# Nanobody substitutions against a bacterial EVE domain-containing protein

Target, a bacterial EVE domain-containing protein: MFAIKAEISDPRVNAFTFTAQKTMYGGKHIAKGDTVFVFASENEGGQGLIARGIVTSVEAIAKKHGVTRQTPRVSISVRRTALAERTLGRSDLKQFTDWNDGRPGTELNFKFYRQATNKIVGISEEAAAFLSGFF

Starting nanobody binder, numbered sequentially along its chain: QVQLVESGGGLVQAGGSLRLSCAASGSISGINIMGWYRQAPGKERELVAAITVKRGTPYYADSVKGRFTISRDNAKNTVYLQMNSLKPEDTAVYYCAALDIVTLDYYWGQGTQVTVSS

This is the structural model for those sequences.
């Protein structure tokens, strides 16, 4: 399963389009039909977890010639299947700092808020189960 | 102050079945997901199955899909794990777990031993 943190203009939409997003932590393997949890980036005015959806399209972005290091990027479309019923964001997750404790909050803090860049990430089954409790 | 009480573990031959139960009591209004983790000797604890409290949406680890079924009895605040086609590698201590999404606290049972002999 996957999660994305990105700029969200209108959190109420039933379909999202995310262009040329960085992928990290296995996020490059995102495919049509995958479940994705959507976080609205706090750096762009969001409040964290807002939605769950199904990936409806994926387009890998060609690497630029002459650039030796490039984080893989993809564009995705997401059909929303649920809205979050509880808030979960940076202020909630930053408390999970024992990086080796195996907790879902720690995984999400590490992947999304240790470096607050927008990105698509792979998440464990434990993290997906944790996030599902907010729906 | 959430208490989780597991039951139903035991010794079974490979190919057999067991049903685990976990009853939740106490201040359970914030509990929004319940599930089962297992830990074999010398291994890390791993998620086996989870179910959301309100909608009953199940989640399974790949290693148990098609063999295990999680379900919930809303009236009793009890979750069940039906374990079929058991294998020796399913041998572990099984822990009930619950997430309170208001406090972000996990609660754990004391565990019940499942042993699958070949």
């Amino acid at each position: 399963m996957f999660a994305i943190k990105a700029e969200i203009s209108d959190p109420r939409v039933n379909a999202f389009t995310f262009t040329a997003q960085k992928t990290m932590y296995g996020g490059k393997h995102i495919a049509k039909g995958d479940t994705v949890f959507v976080f609205a980036s706090e750096n762009e005015g969001g409040q964290g977890l807002i939605a769950r959806g199904i990936v409806t399209s994926v387009e890998a972005i060609a690497k630029k010639h002459g650039v030796t290091r490039q984080t893989p990027r993809v564009s995705i479309s997401v059909r929303r299947t649920a809205l979050a019923e509880r808030t979960l964001g940076r202020s909630d997750l930053k408390q999970f700092t024992d990086w080796n404790d195996g907790r879902p909050g720690t995984e999400l803090n590490f992947k999304f808020y240790r470096q607050a860049t927008n990105k698509i990430v792979g998440i464990s089954e434990e993290a997906a189960a944790f996030l599902s409790g907010f729906f | 102050q959430v208490q989780l009480v597991e039951s139903g573990g035991g010794l079974v031959q490979a190919g057999g079945s067991l049903r685990l139960s976990c009853a939740a009591s106490g201040s359970i209004s914030g509990i929004n997901i319940m599930g089962w983790y297992r830990q074999a000797p010398g291994k890390e604890r791993e998620l086996v199955a989870a179910i959301t409290v309100k909608r009953g949406t199940p989640y399974y680890a790949d290693s148990v899909k098609g063999r295990f079924t999680i379900s919930r009895d809303n009236a009793k605040n009890t979750v069940y794990l039906q374990m079929n086609s058991l294998k020796p590698e399913d041998t572990a201590v099984y822990y009930c777990a619950a997430l309170d999404i208001v406090t972000l606290d996990y609660y754990w049972g004391q565990g019940t031993q499942v042993t699958v002999s070949s």

All structures and binding outcomes here come from computation, not from experiment.

## Mutant 1

What happens when the binder's CDR3 takes both Leu99→Phe and Tyr106→Met?

Prediction: Binding is predicted to be weaker than for the starting design, which remains the best design so far. Leu99 rests against target Phe130 and Tyr106 against target Pro104, but the mutant cannot be placed reliably on the target. Reshaping these nonpolar contacts may spoil the fit, though neither substitution can be blamed individually.

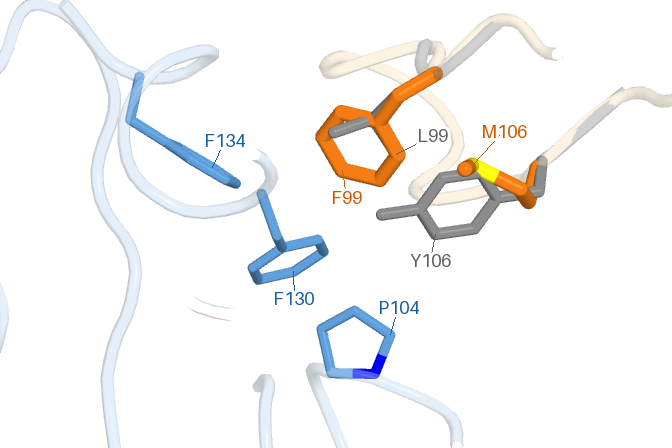
Leu99→Phe and Tyr106→Met overlaid on the earlier pose near target Pro104, Phe130 and Phe134, with old side chains gray, new ones orange and target residues blue. Dashes in these pictures mark polar contacts in a single prediction; only those that persist from model to model count as bonds in the text.

## Mutant 2

How does the binder fare with Arg55→Tyr in CDR2 and Ile101→Met in CDR3?

Prediction: The pair is predicted to diminish binding and is not kept. Originally, Arg55 forms a salt bridge with target Glu85, while Ile101 contacts target Arg86 and Phe134. Tyrosine removes the charge and methionine is longer and more flexible than isoleucine. With the mutant's position uncertain, either could be responsible.

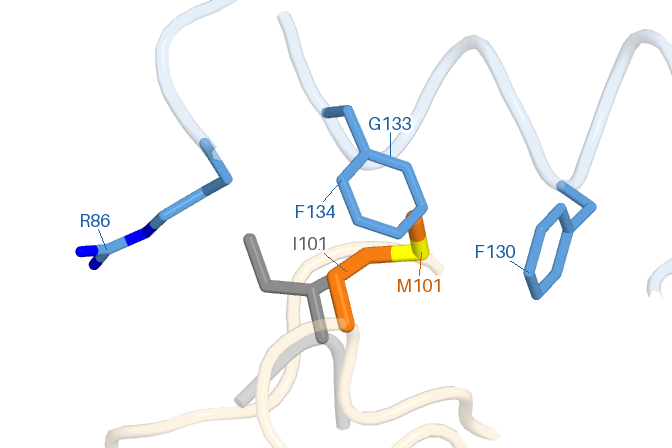
Ile101→Met overlaid on the earlier pose, with target Arg86, Phe130, Gly133 and Phe134.

## Mutant 3

What does Tyr59→Trp do in CDR2?

Prediction: Predicted affinity is lower. Tyr59 lies against target Met1 and Ser132 and hydrogen-bonds to that serine, whereas the mutant has no dependable binding arrangement. Tryptophan is bulkier and lacks the hydroxyl, so it may not reproduce this mix of packing and polar contact.

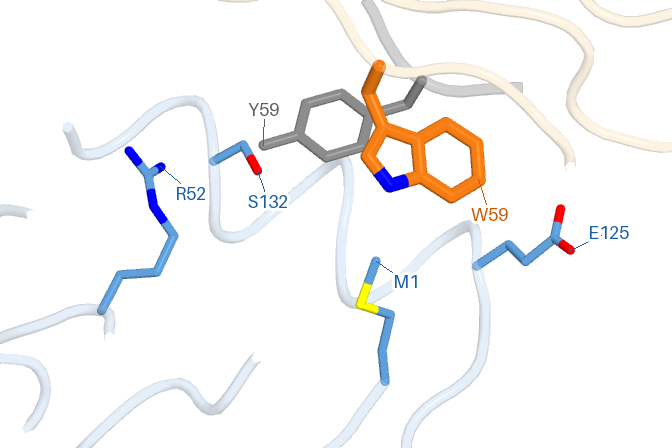
Tyr59→Trp, with target Met1, Arg52, Glu125 and Ser132.

## Mutant 4

What is the effect of Ile33→Asn in CDR1?

Prediction: This mutant has weaker predicted binding. Ile33 sits against Ala129 on a target helix, and with asparagine the docking becomes uncertain. A polar amide is probably a poor partner for alanine's methyl group.

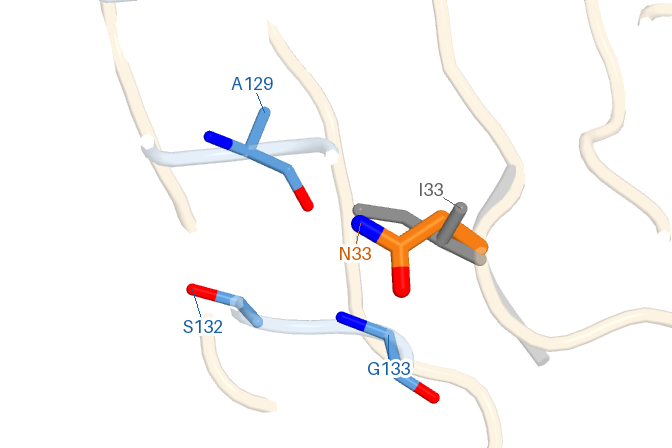
Ile33→Asn overlaid on the earlier pose, with target Ala129, Ser132 and Gly133.

## Mutant 5

How does Tyr106→Ser, in CDR3, affect binding?

Prediction: It is predicted to diminish binding. The contact between Tyr106 and target Pro104 gives way to a complex that cannot be modelled with confidence. Aromatic rings stack well against proline, and serine, although it keeps a hydroxyl, likely offers too little surface.

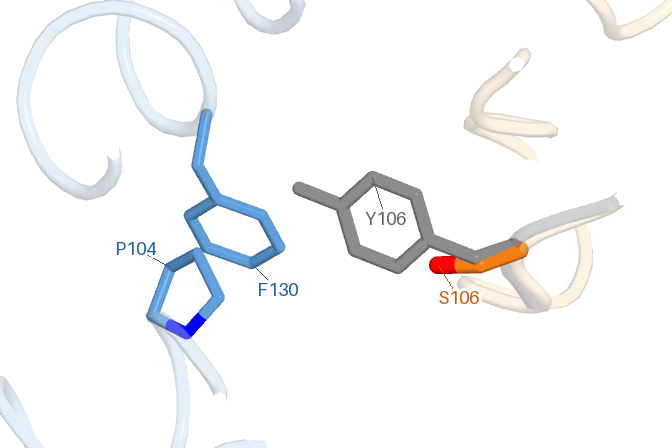
Tyr106→Ser overlaid on the earlier pose, with target Pro104 and Phe130.

## Mutant 6

What follows from combining Arg55→Ser in CDR2 with Tyr106→Leu in CDR3?

Prediction: Affinity is predicted to be lower, and no trustworthy pose emerges. Serine cannot make Arg55's salt bridge to target Glu85, and leucine has no ring to set against target Pro104. The pair does not reveal which loss matters more.

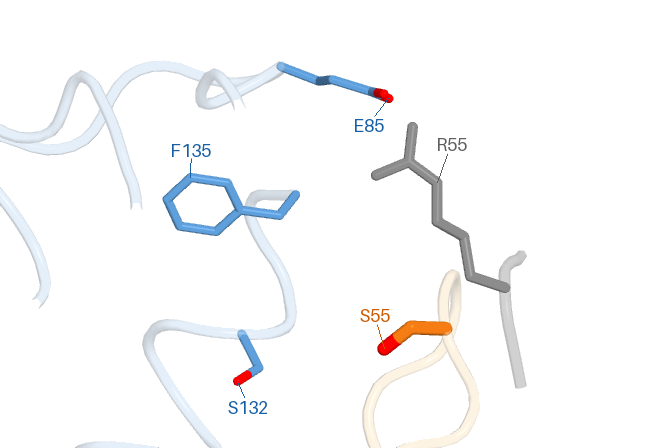
Arg55→Ser, with target Glu85, Ser132 and Phe135.

## Mutant 7

What comes of Leu104→Met in CDR3?

Prediction: Predicted binding is weaker. Leu104 nestles among target Leu88, Asp92 and Phe134, while the methionine mutant's placement is unresolved. Both side chains are hydrophobic, which suggests that leucine's branched shape matters too.

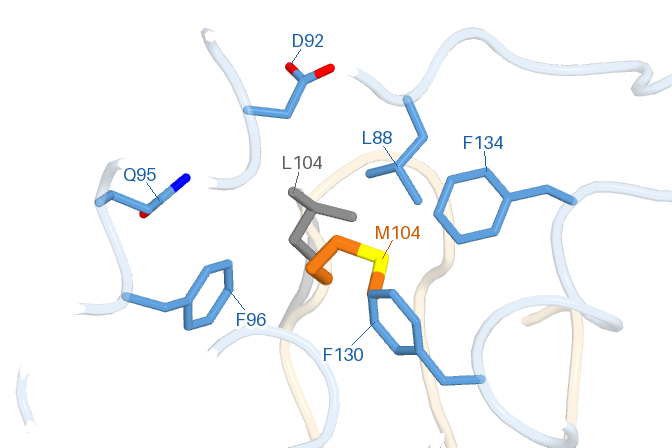
Leu104→Met overlaid on the earlier pose, with target Leu88, Asp92, Gln95, Phe96, Phe130 and Phe134.

## Mutant 8

And what of Leu104→Trp at the same position?

Prediction: Tryptophan is also predicted to diminish binding, again without a reliable pose. Its rigid double ring may be too large for the space leucine fills beside target Leu88, Asp92 and Phe134.

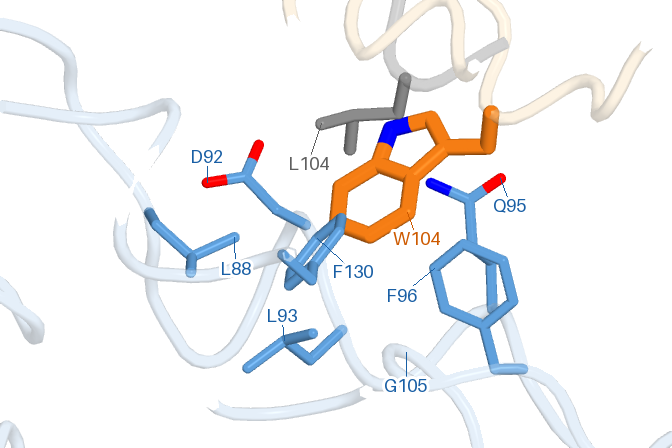
Leu104→Trp, with target Leu88, Asp92, Leu93, Gln95, Phe96, Gly105 and Phe130.

## Mutant 9

How does CDR1 respond to Ile33→Trp?

Prediction: The mutant's predicted affinity is lower and its docking is uncertain. Isoleucine lies directly against target Ala129, where tryptophan may crowd the helix. Together with the asparagine result, this suggests a preference for a moderately sized nonpolar side chain.

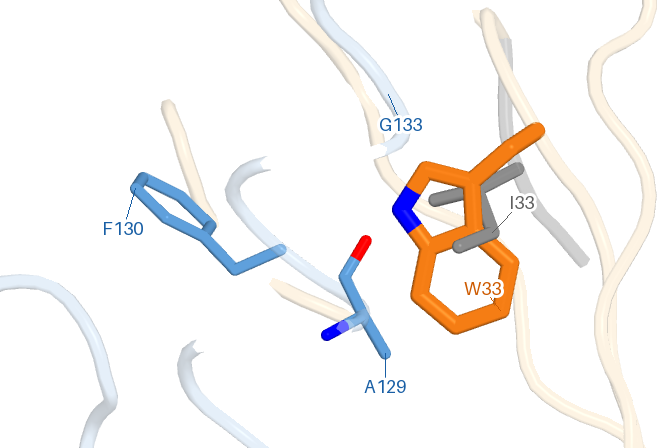
Ile33→Trp, with target Ala129, Phe130 and Gly133.

## Mutant 10

What does Leu99→Ile do in CDR3?

Prediction: Binding is predicted to be weaker. Leu99 contacts target Phe130, but no firm placement is found with its isomer. Isoleucine branches closer to the backbone, which may alter how it meets the ring or how the loop sits.

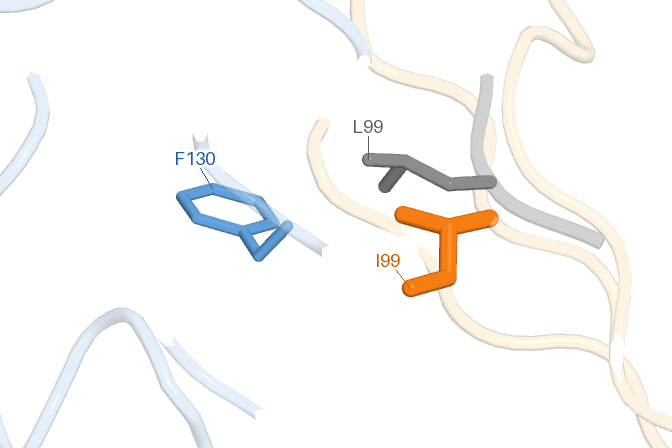
Leu99→Ile, with target Phe130.

## Mutant 11

What is the outcome of Tyr106→Asn in CDR3?

Prediction: Predicted affinity is lower, so the starting sequence is still the best design so far. The mutant's pose is unclear, and a small amide is unlikely to cover target Pro104 as tyrosine does. Every replacement tried here removes the ring, though only serine and asparagine are tested alone.

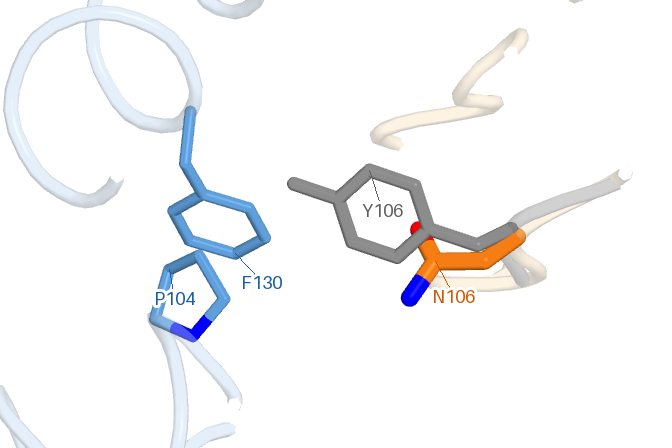
Tyr106→Asn overlaid on the earlier pose, with target Pro104 and Phe130.

## Mutant 12

How does the binder fare with Ile101→Val in CDR3?

Prediction: The substitution is predicted to boost binding, making this the best design so far. Valine keeps isoleucine's contacts with target Arg86 and Phe134 and adds target Gly133. Elsewhere, the backbone hydrogen bond between binder Leu47 and target Glu126 disappears. The shorter branched side chain may let the loop settle closer to the helix.

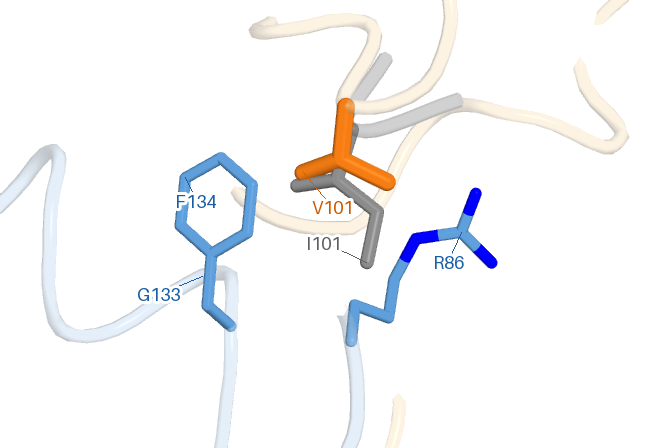
Ile101→Val, with target Arg86, Gly133 and Phe134.

## Mutant 13

With Val101 in place, what do Gly30→Asn in CDR1 and Arg55→Glu in CDR2 do together?

Prediction: Predicted binding is much stronger, and both substitutions are carried forward. Gly30 has no consistent target contact, whereas Asn30 grazes target Arg86. Reversing the charge at binder position 55 trades the salt bridge with target Glu85 for one with target Arg52.

Elsewhere, binder Tyr37 gains a hydrogen bond to target Glu126, and binder Tyr59 gains contact with target Ala129. Binder Asp62 loses its backbone hydrogen bond to target Glu125, but also escapes that residue's nearby negative charge. Better charge pairing may contribute, although neither substitution can be credited alone.

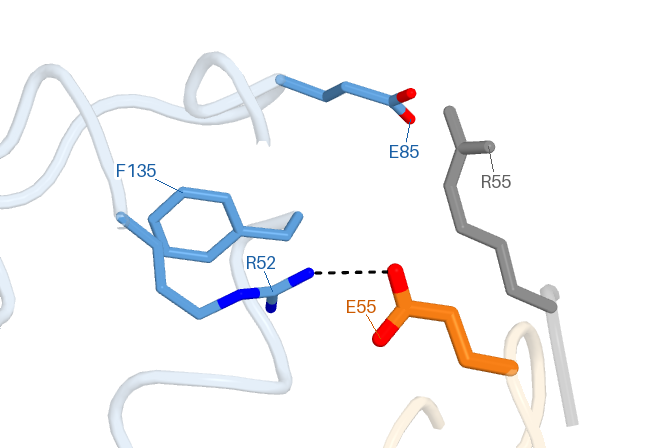
Arg55→Glu, with target Arg52, Glu85 and Phe135.

## Mutant 14

What is the effect of Asn32→Asp in CDR1?

Prediction: Predicted affinity is far lower than for mutant 13, which stays the best design so far. Asn32 touches target Gly133 and hydrogen-bonds to its backbone, while the aspartate mutant has no reliable pose. Aspartate is similar in shape but cannot donate a side-chain hydrogen bond, and its charge may be unwelcome near backbone carbonyls.

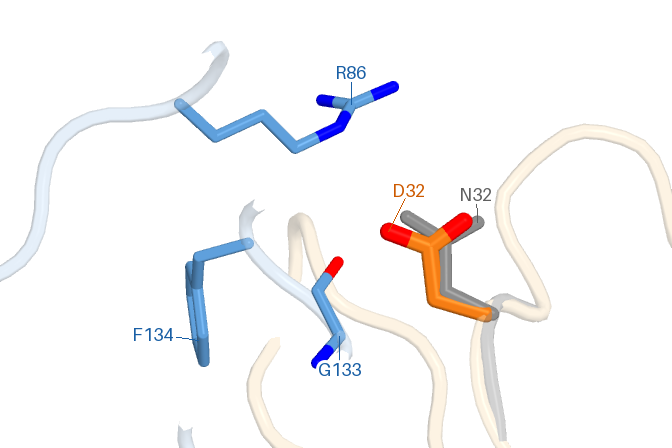
Asn32→Asp overlaid on the earlier pose, with target Arg86, Gly133 and Phe134.

## Mutant 15

What happens with Ile33→Lys in CDR1?

Prediction: Lysine is predicted to diminish binding sharply and is not kept. In the best design so far, Ile33 lies against target Ala129, Ser132 and Gly133, but the mutant cannot be positioned with confidence. These small, uncharged residues offer lysine no opposite charge, which fits the inferred preference for a compact nonpolar group.

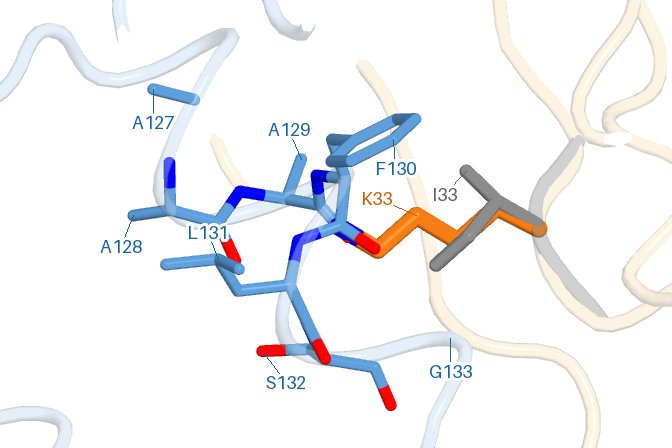
Ile33→Lys overlaid on the earlier pose, with the target stretch from Ala127 to Gly133.

## Mutant 16

How does Val53→Ile, in CDR2, affect binding?

Prediction: Binding is predicted to be stronger, and this becomes the best design so far. Neither valine nor isoleucine makes a lasting contact with the target, so the contacts do not explain the gain.

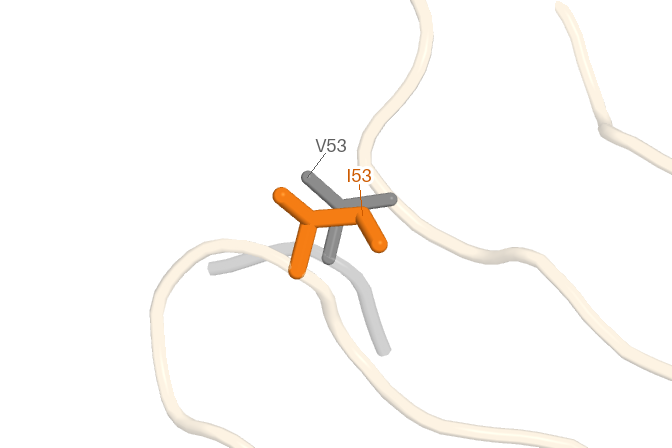
Val53→Ile, with no target residue close enough to be drawn.

## Mutant 17

What does Ala50→Met do in CDR2?

Prediction: Predicted affinity is lower than for mutant 16, so alanine stays. Ala50 only skims target Ala129, and methionine makes fuller contact with it. However, binder Tyr106 loses its contacts with target Pro104 and Phe130. The added bulk may shift the binder, gaining locally at a greater cost elsewhere.

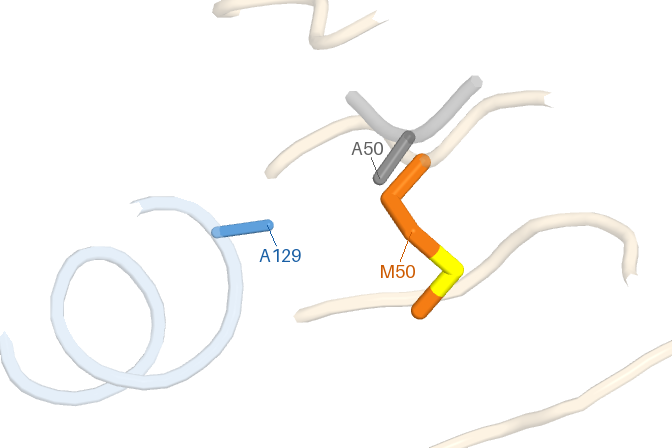
Ala50→Met, with target Ala129.

## The final design

Mutant 16 is the best overall, carrying Gly30→Asn, Val53→Ile, Arg55→Glu and Ile101→Val. Its predicted binding is much stronger than the starting design's, and its interface is modelled with confidence.

Final sequence: QVQLVESGGGLVQAGGSLRLSCAASGSISNINIMGWYRQAPGKERELVAAITIKEGTPYYADSVKGRFTISRDNAKNTVYLQMNSLKPEDTAVYYCAALDVVTLDYYWGQGTQVTVSS

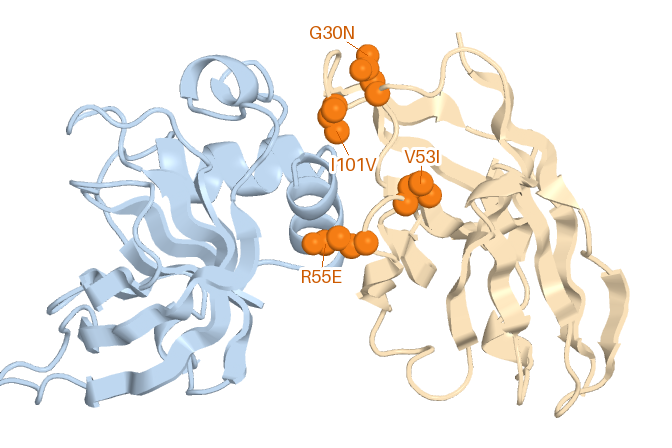
The whole final complex, with the target pale blue, the binder pale orange and the side chains that differ from the start as orange spheres.

## What this target wants from a binder

The predictions favor closely fitted nonpolar side chains on and around the target helix running from Glu125 to Phe134. Binder Ile33 covers target Ala129 and Gly133, Leu99 meets Phe130, and the compact Val101 fits against Arg86, Gly133 and Phe134. Binder Leu104 sits among target Leu88, Asp92, Phe96 and Phe134. Tyrosine suits binder position 106, against target Pro104 and Phe130, and position 59, where it lies along the helix and hydrogen-bonds to target Ser132.

Among polar contacts, the predictions favor a neutral amide at binder position 32, bonding to the backbone of target Gly133 and Phe135. Binder Asn30, which hydrogen-bonds to target Arg86 in the final model, and Glu55, which pairs with target Arg52, are supported only as a pair. Binder Lys54 keeps its salt bridge to target Glu85 and Tyr37 hydrogen-bonds to target Glu126, though neither is varied. Isoleucine is preferred at binder position 53 for no evident reason.

The predictions disfavor a negative charge at binder position 32, polar or bulky residues at 33, added bulk at 50, tryptophan at 59 and loss of the ring at 106. Even mild swaps of the leucines at 99 and 104 give weaker predicted binding, so shape appears to matter as well as hydrophobicity.